# Reshaping a minibinder against an archaeal fatty acid–CoA ligase

The target comes from the long-chain-fatty-acid–CoA ligase of Methanosarcina horonobensis and may represent just one domain: METDAHITERARKTPQNIALEEGKNSISCSCLENGINAIASYLKDFKHCRFAILAESGIQYAKLLLAIYRSENISVPLPIEFPRFSLGQLSVKVLL

The starting design is a 63-residue minibinder: MKKLEILGIPITKNGNVFIKVKDEDDTVVLAFLDNGKVFKKFLKYLKKEYPEVYEKVIKALKQ

The two are predicted to dock like this:
């Protein structure tokens, strides 16, 4: 069974249960489902595009990743020849 | 020196920024959070190294 289908099912059956936590922040199953759908609605027009997420890990990162999957797009690592600030910042340190 | 090209118009909605870019033959969509630390550093980089690209991104953010 696909992980995507499990998220939708839990949003229906246990909407108030906490789906993800990040420090003091959390998101319920229903809010996660709604957040994924909101992002995925933009991504449908891209159709099989390669996405590189340039964000710190956490709830918002998870929403982006899941929305890329739900919209039938592809998550890829940042291309190796992309500008150095970006490569250094896959760890989010873009060399602050 | 390699050239960063933006393909089409950056999409900004609900706190997310999607920028389709090309580096030689590789095309990828960059996905950022619009108030994230990585995106702010990316904007600083664009302003310094690719000012015309920077202006296109800023214009899209104001829509």
């Amino acid at each position: 069974m696909e992980t995507d289908a499990h998220i939708t099912e839990r949003a229906r059956k246990t909407p108030q249960n906490i789906a993800l936590e990040e420090g003091k922040n959390s998101i319920s199953c229903s809010c996660l489902e709604n957040g994924i759908n909101a992002i995925a609605s933009y991504l449908k027009d891209f159709k099989h595009c390669r996405f590189a997420i340039l964000a710190e890990s956490g709830i918002q990162y998870a929403k982006l990743l899941l929305a890329i999957y739900r919209s039938e797009n592809i998550s890829v690592p940042l291309p190796i020849e992309f500008p150095r600030f970006s490569l250094g910042q896959l760890s989010v340190k873009v060399l602050l | 020196m390699k050239k960063l090209e933006i393909l089409g118009i950056p999409i900004t909605k609900n706190g997310n920024v999607f920028i389709k870019v090309k580096d030689e033959d590789d095309t990828v969509v960059l996905a950022f959070l619009d108030n994230g630390k990585v995106f702010k550093k990316f904007l600083k980089y664009l302003k310094k190294e690719y000012p015309e690209v920077y202006e296109k991104v800023i214009k899209a953010l104001k829509q």

In the starting model, the binder's third strand pairs with a target strand, making backbone hydrogen bonds to the target's Arg50, Ala52 and Leu54. To one side, the binder's Phe18 sits among the target's Leu43, Phe51 and Leu64. To the other, the binder's helix lies against a target loop bearing Phe82, Pro83 and Phe85.

Every structure and effect on binding here comes from computation, not experiment. Each mutant is built on and compared with the best design so far, called the reference.

## 1. Is binding preserved in the K2Y/K20E/A31M mutant?

No, predicted binding drops sharply, and the mutant has no reliable docked position. In the reference, the binder's Lys2 rests on the target's Glu81, while its Lys20 only grazes the target's Cys49. The binder's Ala31 lies in the paired strand, hydrogen-bonded to the target's Ala52 and Leu54. A long methionine could crowd that pairing, but the three substitutions cannot be judged separately.

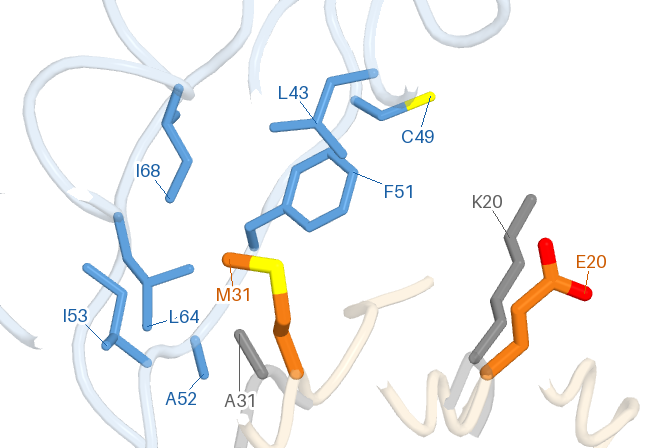
A31M and K20E near the target's Cys49, Phe51, Ile53 and Leu64, with old side chains in gray, new ones in orange and target residues in blue. In every panel, a dashed line is a polar contact in that particular model; the text follows the consensus of the predictions, so the two can differ.

## 2. Is there any binding benefit from E24G/V29I/Y45F?

No benefit and no harm are predicted, so the reference stays. Binder loop position 24 has no lasting target contact as either residue. In the paired strand, Ile29 keeps valine's contacts with the target's Phe46 and Phe51 and also reaches Cys49. On the binder's helix, Phe45 meets the target's Pro83 and Phe85 just as tyrosine does, suggesting that the hydroxyl is dispensable.

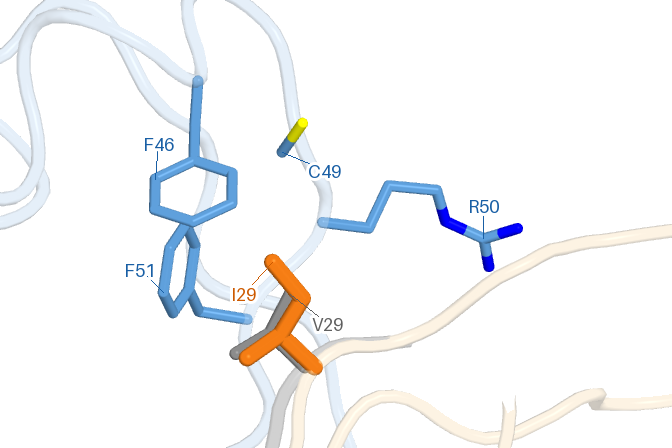
V29I beside the target's Phe46, Cys49, Arg50 and Phe51.

## 3. Would P10I hurt the binder's grip on the target?

No, it is predicted to improve it, and this mutant becomes the reference. Pro10, in the binder's first strand, makes no consistent target contact, whereas isoleucine lies against the target's Tyr42 and Phe46. A branched hydrocarbon suits both a strand and these aromatic rings, which probably explains the gain.

Nearby, the binder's Thr12 now touches the target's Tyr42, and its Lys13 trades packing against that residue for a backbone hydrogen bond. Farther away, the binder's Tyr45 loses contact with the target's Phe85.

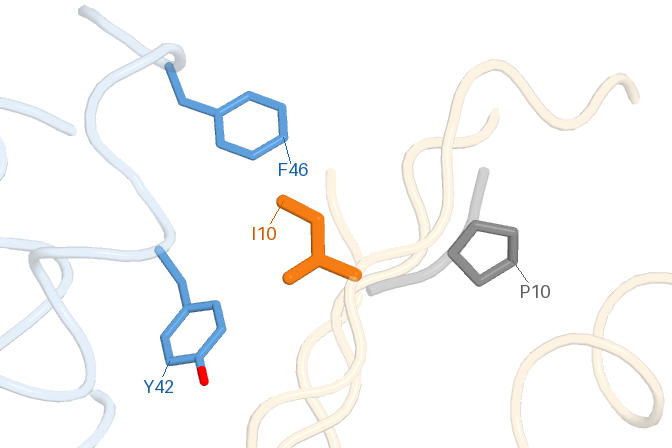
P10I beside the target's Tyr42 and Phe46, with the old binder laid onto the new pose.

## 4. Does binding survive T12M/F18W/F42M?

No, the modelled binding is far weaker, with no dependable pose. In the reference, the binder's Thr12 touches the target's Tyr42, and its Phe18, on the second strand, nestles among the target's Ile39, Leu43, Phe51 and Leu64. Tryptophan may be too large for that hollow. The binder's Phe42 has no stable target contact at this stage, though replacing it could disturb how the helix sits. Any of the three might contribute.

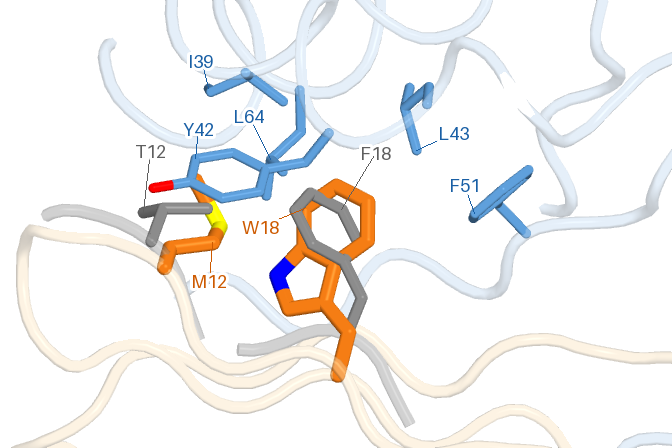
F18W and T12M near the target's Ile39, Tyr42, Leu43, Phe51 and Leu64.

## 5. Does V29I alone bring any binding benefit?

Predicted binding is about the same, and the substitution is not kept. Like valine, the binder's Ile29 touches the target's Phe46 and Phe51 and hydrogen-bonds through its backbone to Arg50 and Ala52. The extra carbon finds no new partner, although the binder's Tyr45 regains contact with the target's Phe85.

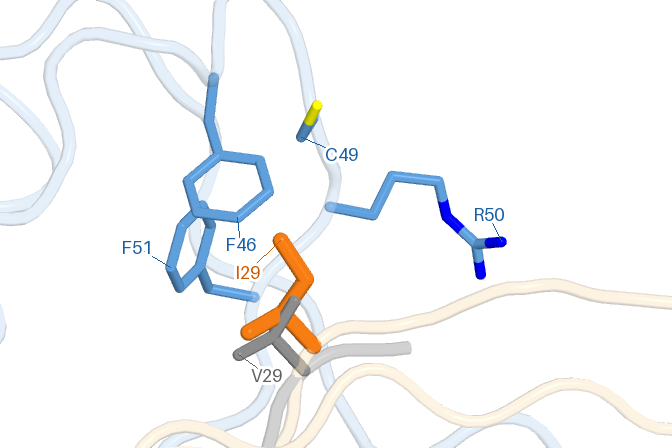
V29I with the target's Phe46, Cys49, Arg50 and Phe51.

## 6. Would F18Y/D26S/A31G loosen the binder's grip?

Yes, severely in the prediction, which leaves the binder's placement uncertain. Each substitution has a plausible cost. Tyr18 brings a hydroxyl to the binder position facing the target's oily Ile39, Leu43, Phe51 and Leu64. Ser26 removes the charge behind a binder loop's salt bridge to the target's Arg50. Gly31 makes the paired strand more flexible and deletes the methyl group that touches the target's Ile53. Which matters most is unresolved.

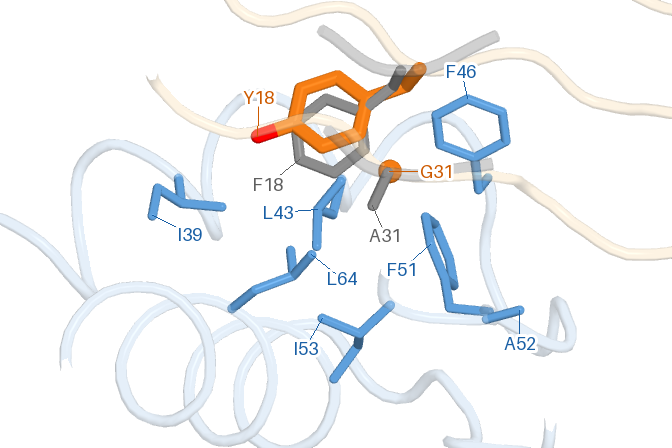
F18Y and A31G near the target's Ile39, Leu43, Phe51, Ile53 and Leu64.

## 7. Is binding preserved in the V38S/K41E/Y45F mutant?

It is preserved and improved in the model, so all three substitutions, which lie along the binder's helix, enter the reference. Ser38 keeps valine's contact with the target's Leu54 and adds hydrogen bonds to Glu56. The binder's Lys41 merely brushes the target's Leu90, while Glu41 settles against Phe85. Phe45 rests on the target's Pro83, where this reference's tyrosine has no persistent contact.

The helix appears better seated, with a small polar residue suiting the acidic Glu56, but the credit belongs to the set. The gain comes despite the binder's Ala31 losing contact with the target's Ile53, and its Asp23 approaching the similarly charged Glu81.

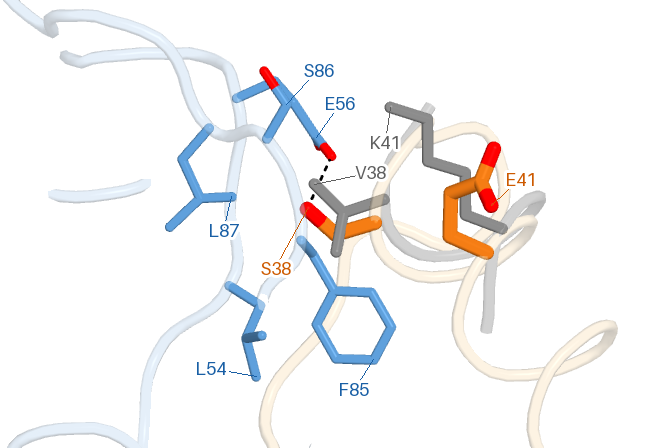
V38S and K41E near the target's Leu54, Glu56, Phe85, Ser86 and Leu87.

## 8. Is there any binding benefit from T12W?

None. It is a large predicted liability, and no convincing complex emerges. The binder's Thr12 sits in the first strand, against the target's Tyr42. Tryptophan might seem a natural partner for an aromatic ring, but the result suggests too little room beside the target's helix. The poor showing of the earlier mutant containing T12M is consistent with that reading.

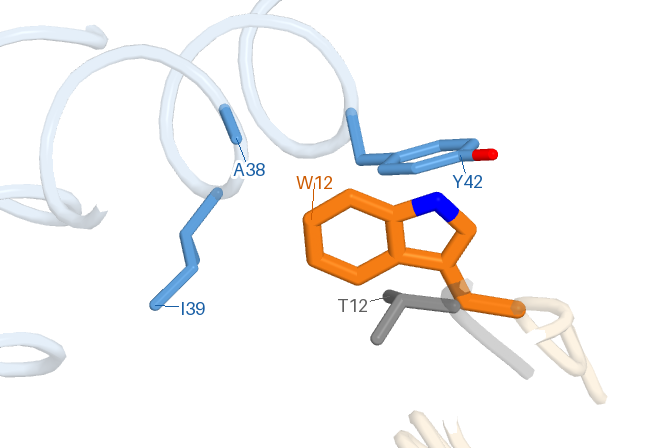
T12W beside the target's Ala38, Ile39 and Tyr42.

## 9. Would V28I/V29P/F45Y hurt the binder's grip?

Yes, predicted binding weakens greatly, and the pose becomes unreliable. In the reference, the binder's Val28 touches the target's Arg50 and Phe51, and its Phe45 touches Pro83. Both receive conservative replacements. Proline is the likeliest culprit: the binder's Val29 pairs with the target's Arg50 and Ala52, and proline lacks the backbone NH that such pairing needs. This mutant does not isolate its effect, however.

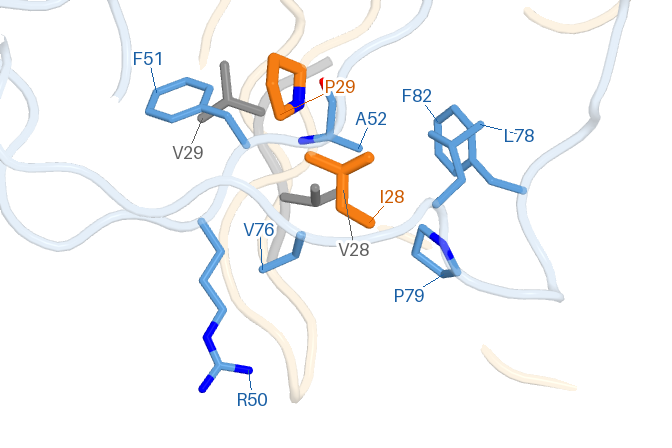
V29P and V28I near the target's Arg50, Phe51, Ala52, Pro79 and Phe82.

## 10. Does K13Y/V29T/E41Q preserve binding?

No, computed binding is much reduced, with no trustworthy arrangement to inspect. Threonine resembles valine in shape, but puts a hydroxyl where the binder's Val29 meets the target's Phe46 and Phe51, which may be costly. The mutant also replaces the binder's Lys13, which has a backbone hydrogen bond to the target's Tyr42, and neutralizes its Glu41, next to the target's Phe85. The blame may be shared.

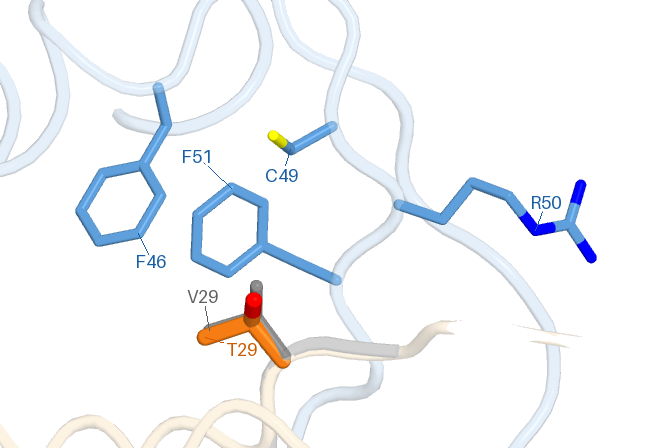
V29T beside the target's Phe46, Cys49, Arg50 and Phe51.

## 11. Does V29Y offer any binding benefit?

No, it carries a heavy predicted penalty. Yet the binder's Tyr29 keeps the backbone bonds to the target's Arg50 and Ala52, still touches Phe46 and Phe51, and adds Cys49. These contacts do not explain the loss. A large ring with a polar tip may fit poorly in a spot that accepts valine and isoleucine.

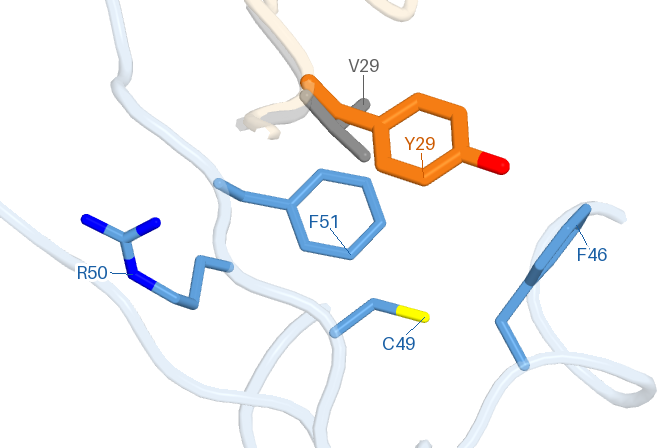
V29Y next to the target's Phe46, Cys49, Arg50 and Phe51.

## 12. Would K13H/A31N/K37R weaken the binder's hold?

Yes, the model predicts a steep loss and finds no credible pose. In the reference, the binder's Lys13 hydrogen-bonds to the target's Tyr42, and its Lys37, on the helix, lies against the target's Glu56. Arginine keeps that lysine's charge, whereas Asn31 puts a larger, polar group in the strand paired with the target's Ala52 and Leu54. Methionine, glycine and asparagine at binder position 31 have now all appeared in much poorer mutants. That hints at a preference for alanine, though none is tested alone.

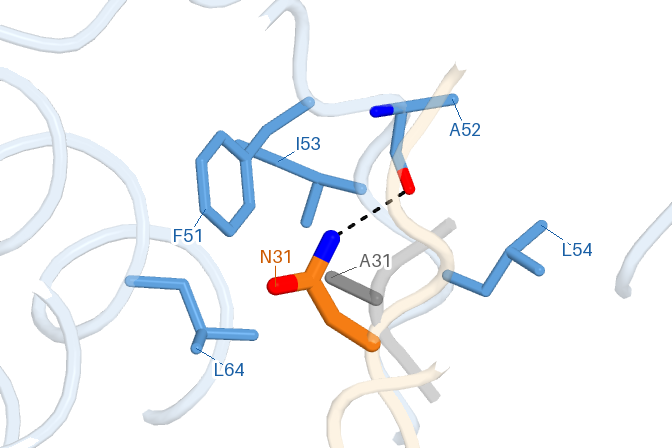
A31N near the target's Phe51, Ala52, Ile53, Leu54 and Leu64.

## 13. Is binding preserved in the K2R mutant?

Yes, predicted binding is essentially preserved, and the reference is unchanged. Lys2, near the binder's N terminus, now only skims the target's Glu81, while arginine makes fuller contact. Both carry a positive charge, and this peripheral contact seems to count for little.

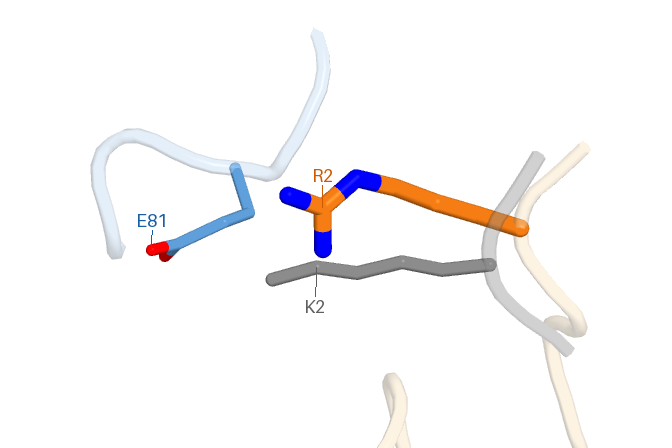
K2R beside the target's Glu81.

## 14. Is there any binding benefit from I10Y?

None, as predicted binding falls a long way. The binder's Ile10 touches both Tyr42 and Phe46 of the target, but tyrosine keeps only Phe46. The binder also loses its Lys13 hydrogen bond to the target's Tyr42, its Phe18 contact with Ile39 and its Val28 contact with Phe51. The bulky ring may be nudging the binder's sheet out of place.

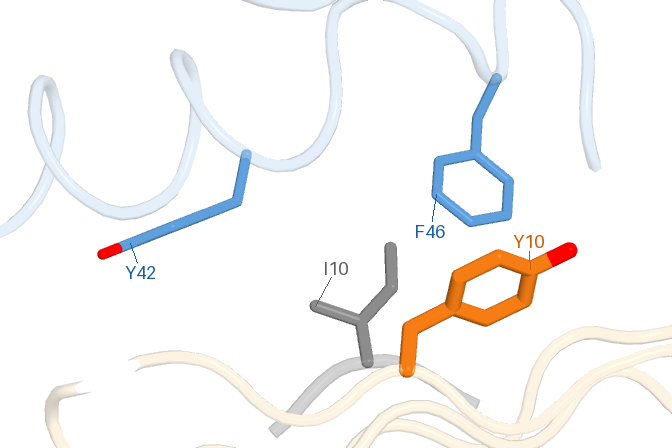
I10Y beside the target's Tyr42 and Phe46.

## 15. Would V29I hurt the grip of the current reference?

No, here it improves predicted binding and is carried forward. The binder's Ile29 retains the strand pairing and the contacts with the target's Phe46 and Phe51, and extends to Cys49. On the binder's helix, Ser38 picks up the target's Phe85 and Glu41 picks up Ser86, although the binder's Asp26 moves near the like-charged Glu81.

The Cys49 contact cannot be the whole explanation, since it also appears in the neutral second mutant. V29I alone is likewise neutral before the helix substitutions, so its benefit may depend on them.

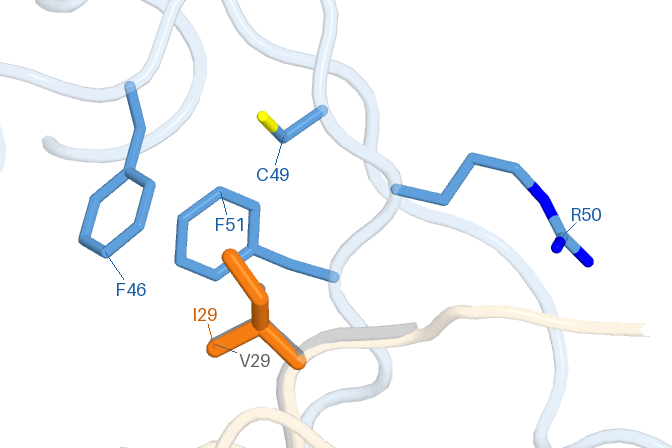
V29I alongside the target's Phe46, Cys49, Arg50 and Phe51.

## 16. Does binding hold up with F42S?

No, predicted binding is far weaker, and the binder has no well-defined position. In this reference, Phe42 on the binder's helix lies against the target's Phe85. Small, polar serine cannot supply that aromatic surface. It may also weaken the binder's own fold, and the two effects cannot be told apart here.

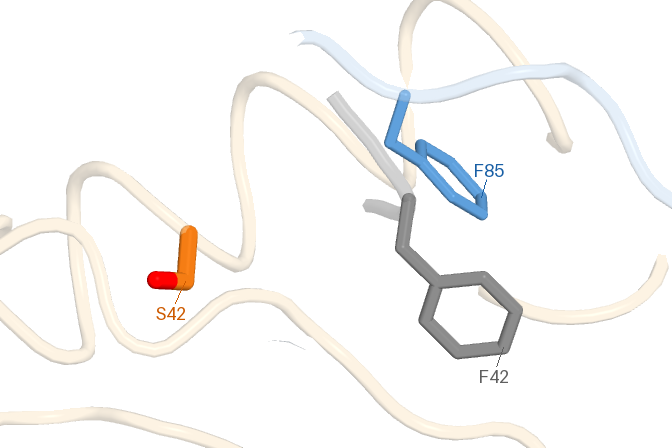
F42S near the target's Phe85, with the mutant laid onto the earlier design's pose.

## 17. Does V28I bring any binding benefit?

The prediction shows neither benefit nor harm, so valine stays. In the paired strand, the binder's Ile28 keeps contact with the target's Arg50, Pro79 and Phe82, while exchanging Phe51 for Ala52 and Val76. Meanwhile, the binder's Asp26 loses its salt bridge to the target's Arg50, and its Glu41 stops packing against Ser86. The gains and losses may simply cancel.

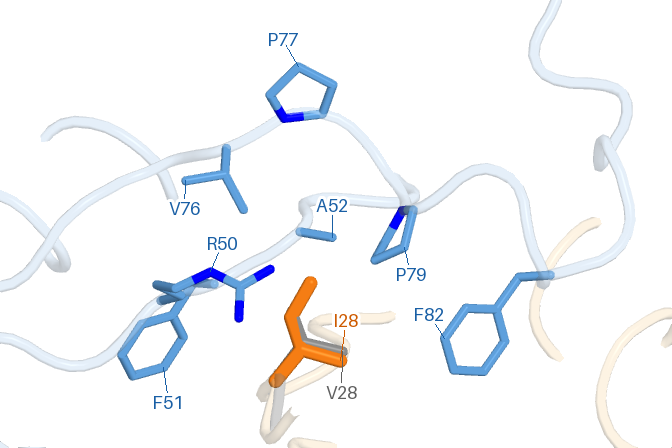
V28I among the target's Arg50, Phe51, Ala52, Val76, Pro79 and Phe82.

## What this target wants from a binder

The best design is mutant 15, which carries P10I/V29I/V38S/K41E/Y45F. It has a confidently modelled interface and is predicted to bind far better than the starting design: MKKLEILGIIITKNGNVFIKVKDEDDTVILAFLDNGKSFKEFLKFLKKEYPEVYEKVIKALKQ

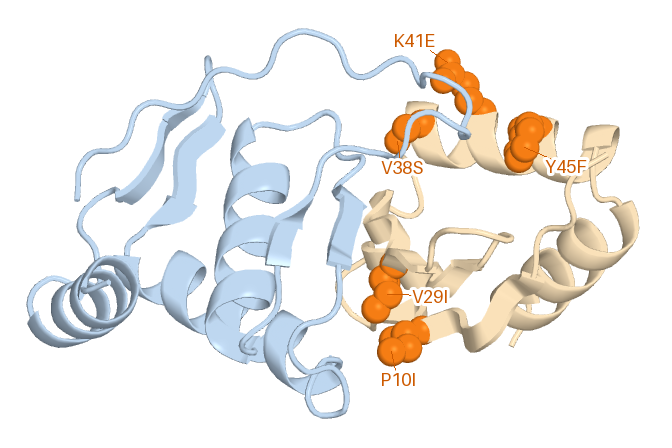
The whole final complex, with the target in pale blue, the binder in pale orange and side chains that differ from the start as orange spheres.

The predictions favor an intact strand pairing, from binder positions 29 and 31 to the target's Arg50, Ala52 and Leu54, flanked by compact hydrophobic side chains. Isoleucine suits binder position 10, against the target's Tyr42 and Phe46, and position 29, against Phe46, Cys49 and Phe51, where valine also serves. Binder position 28 accepts either. Keeping the binder's Ala31 and Phe18 looks prudent, though that evidence comes only from combined substitutions.

On the binder's helix, the models favor Phe42 against the target's Phe85. They also favor Ser38, Glu41 and Phe45 as a group: in the final design, the first two hydrogen-bond to the target's Glu56 and Ser86, respectively, and the third rests on Pro83.

The clearest things to avoid, according to the predictions, are tyrosine at binder positions 10 and 29, tryptophan at 12 and serine at 42. Proline or threonine at 29 is also suspect. Although this face of the target is rich in aromatic rings, the models favor meeting its Tyr42 and Phe46 with modest, branched side chains.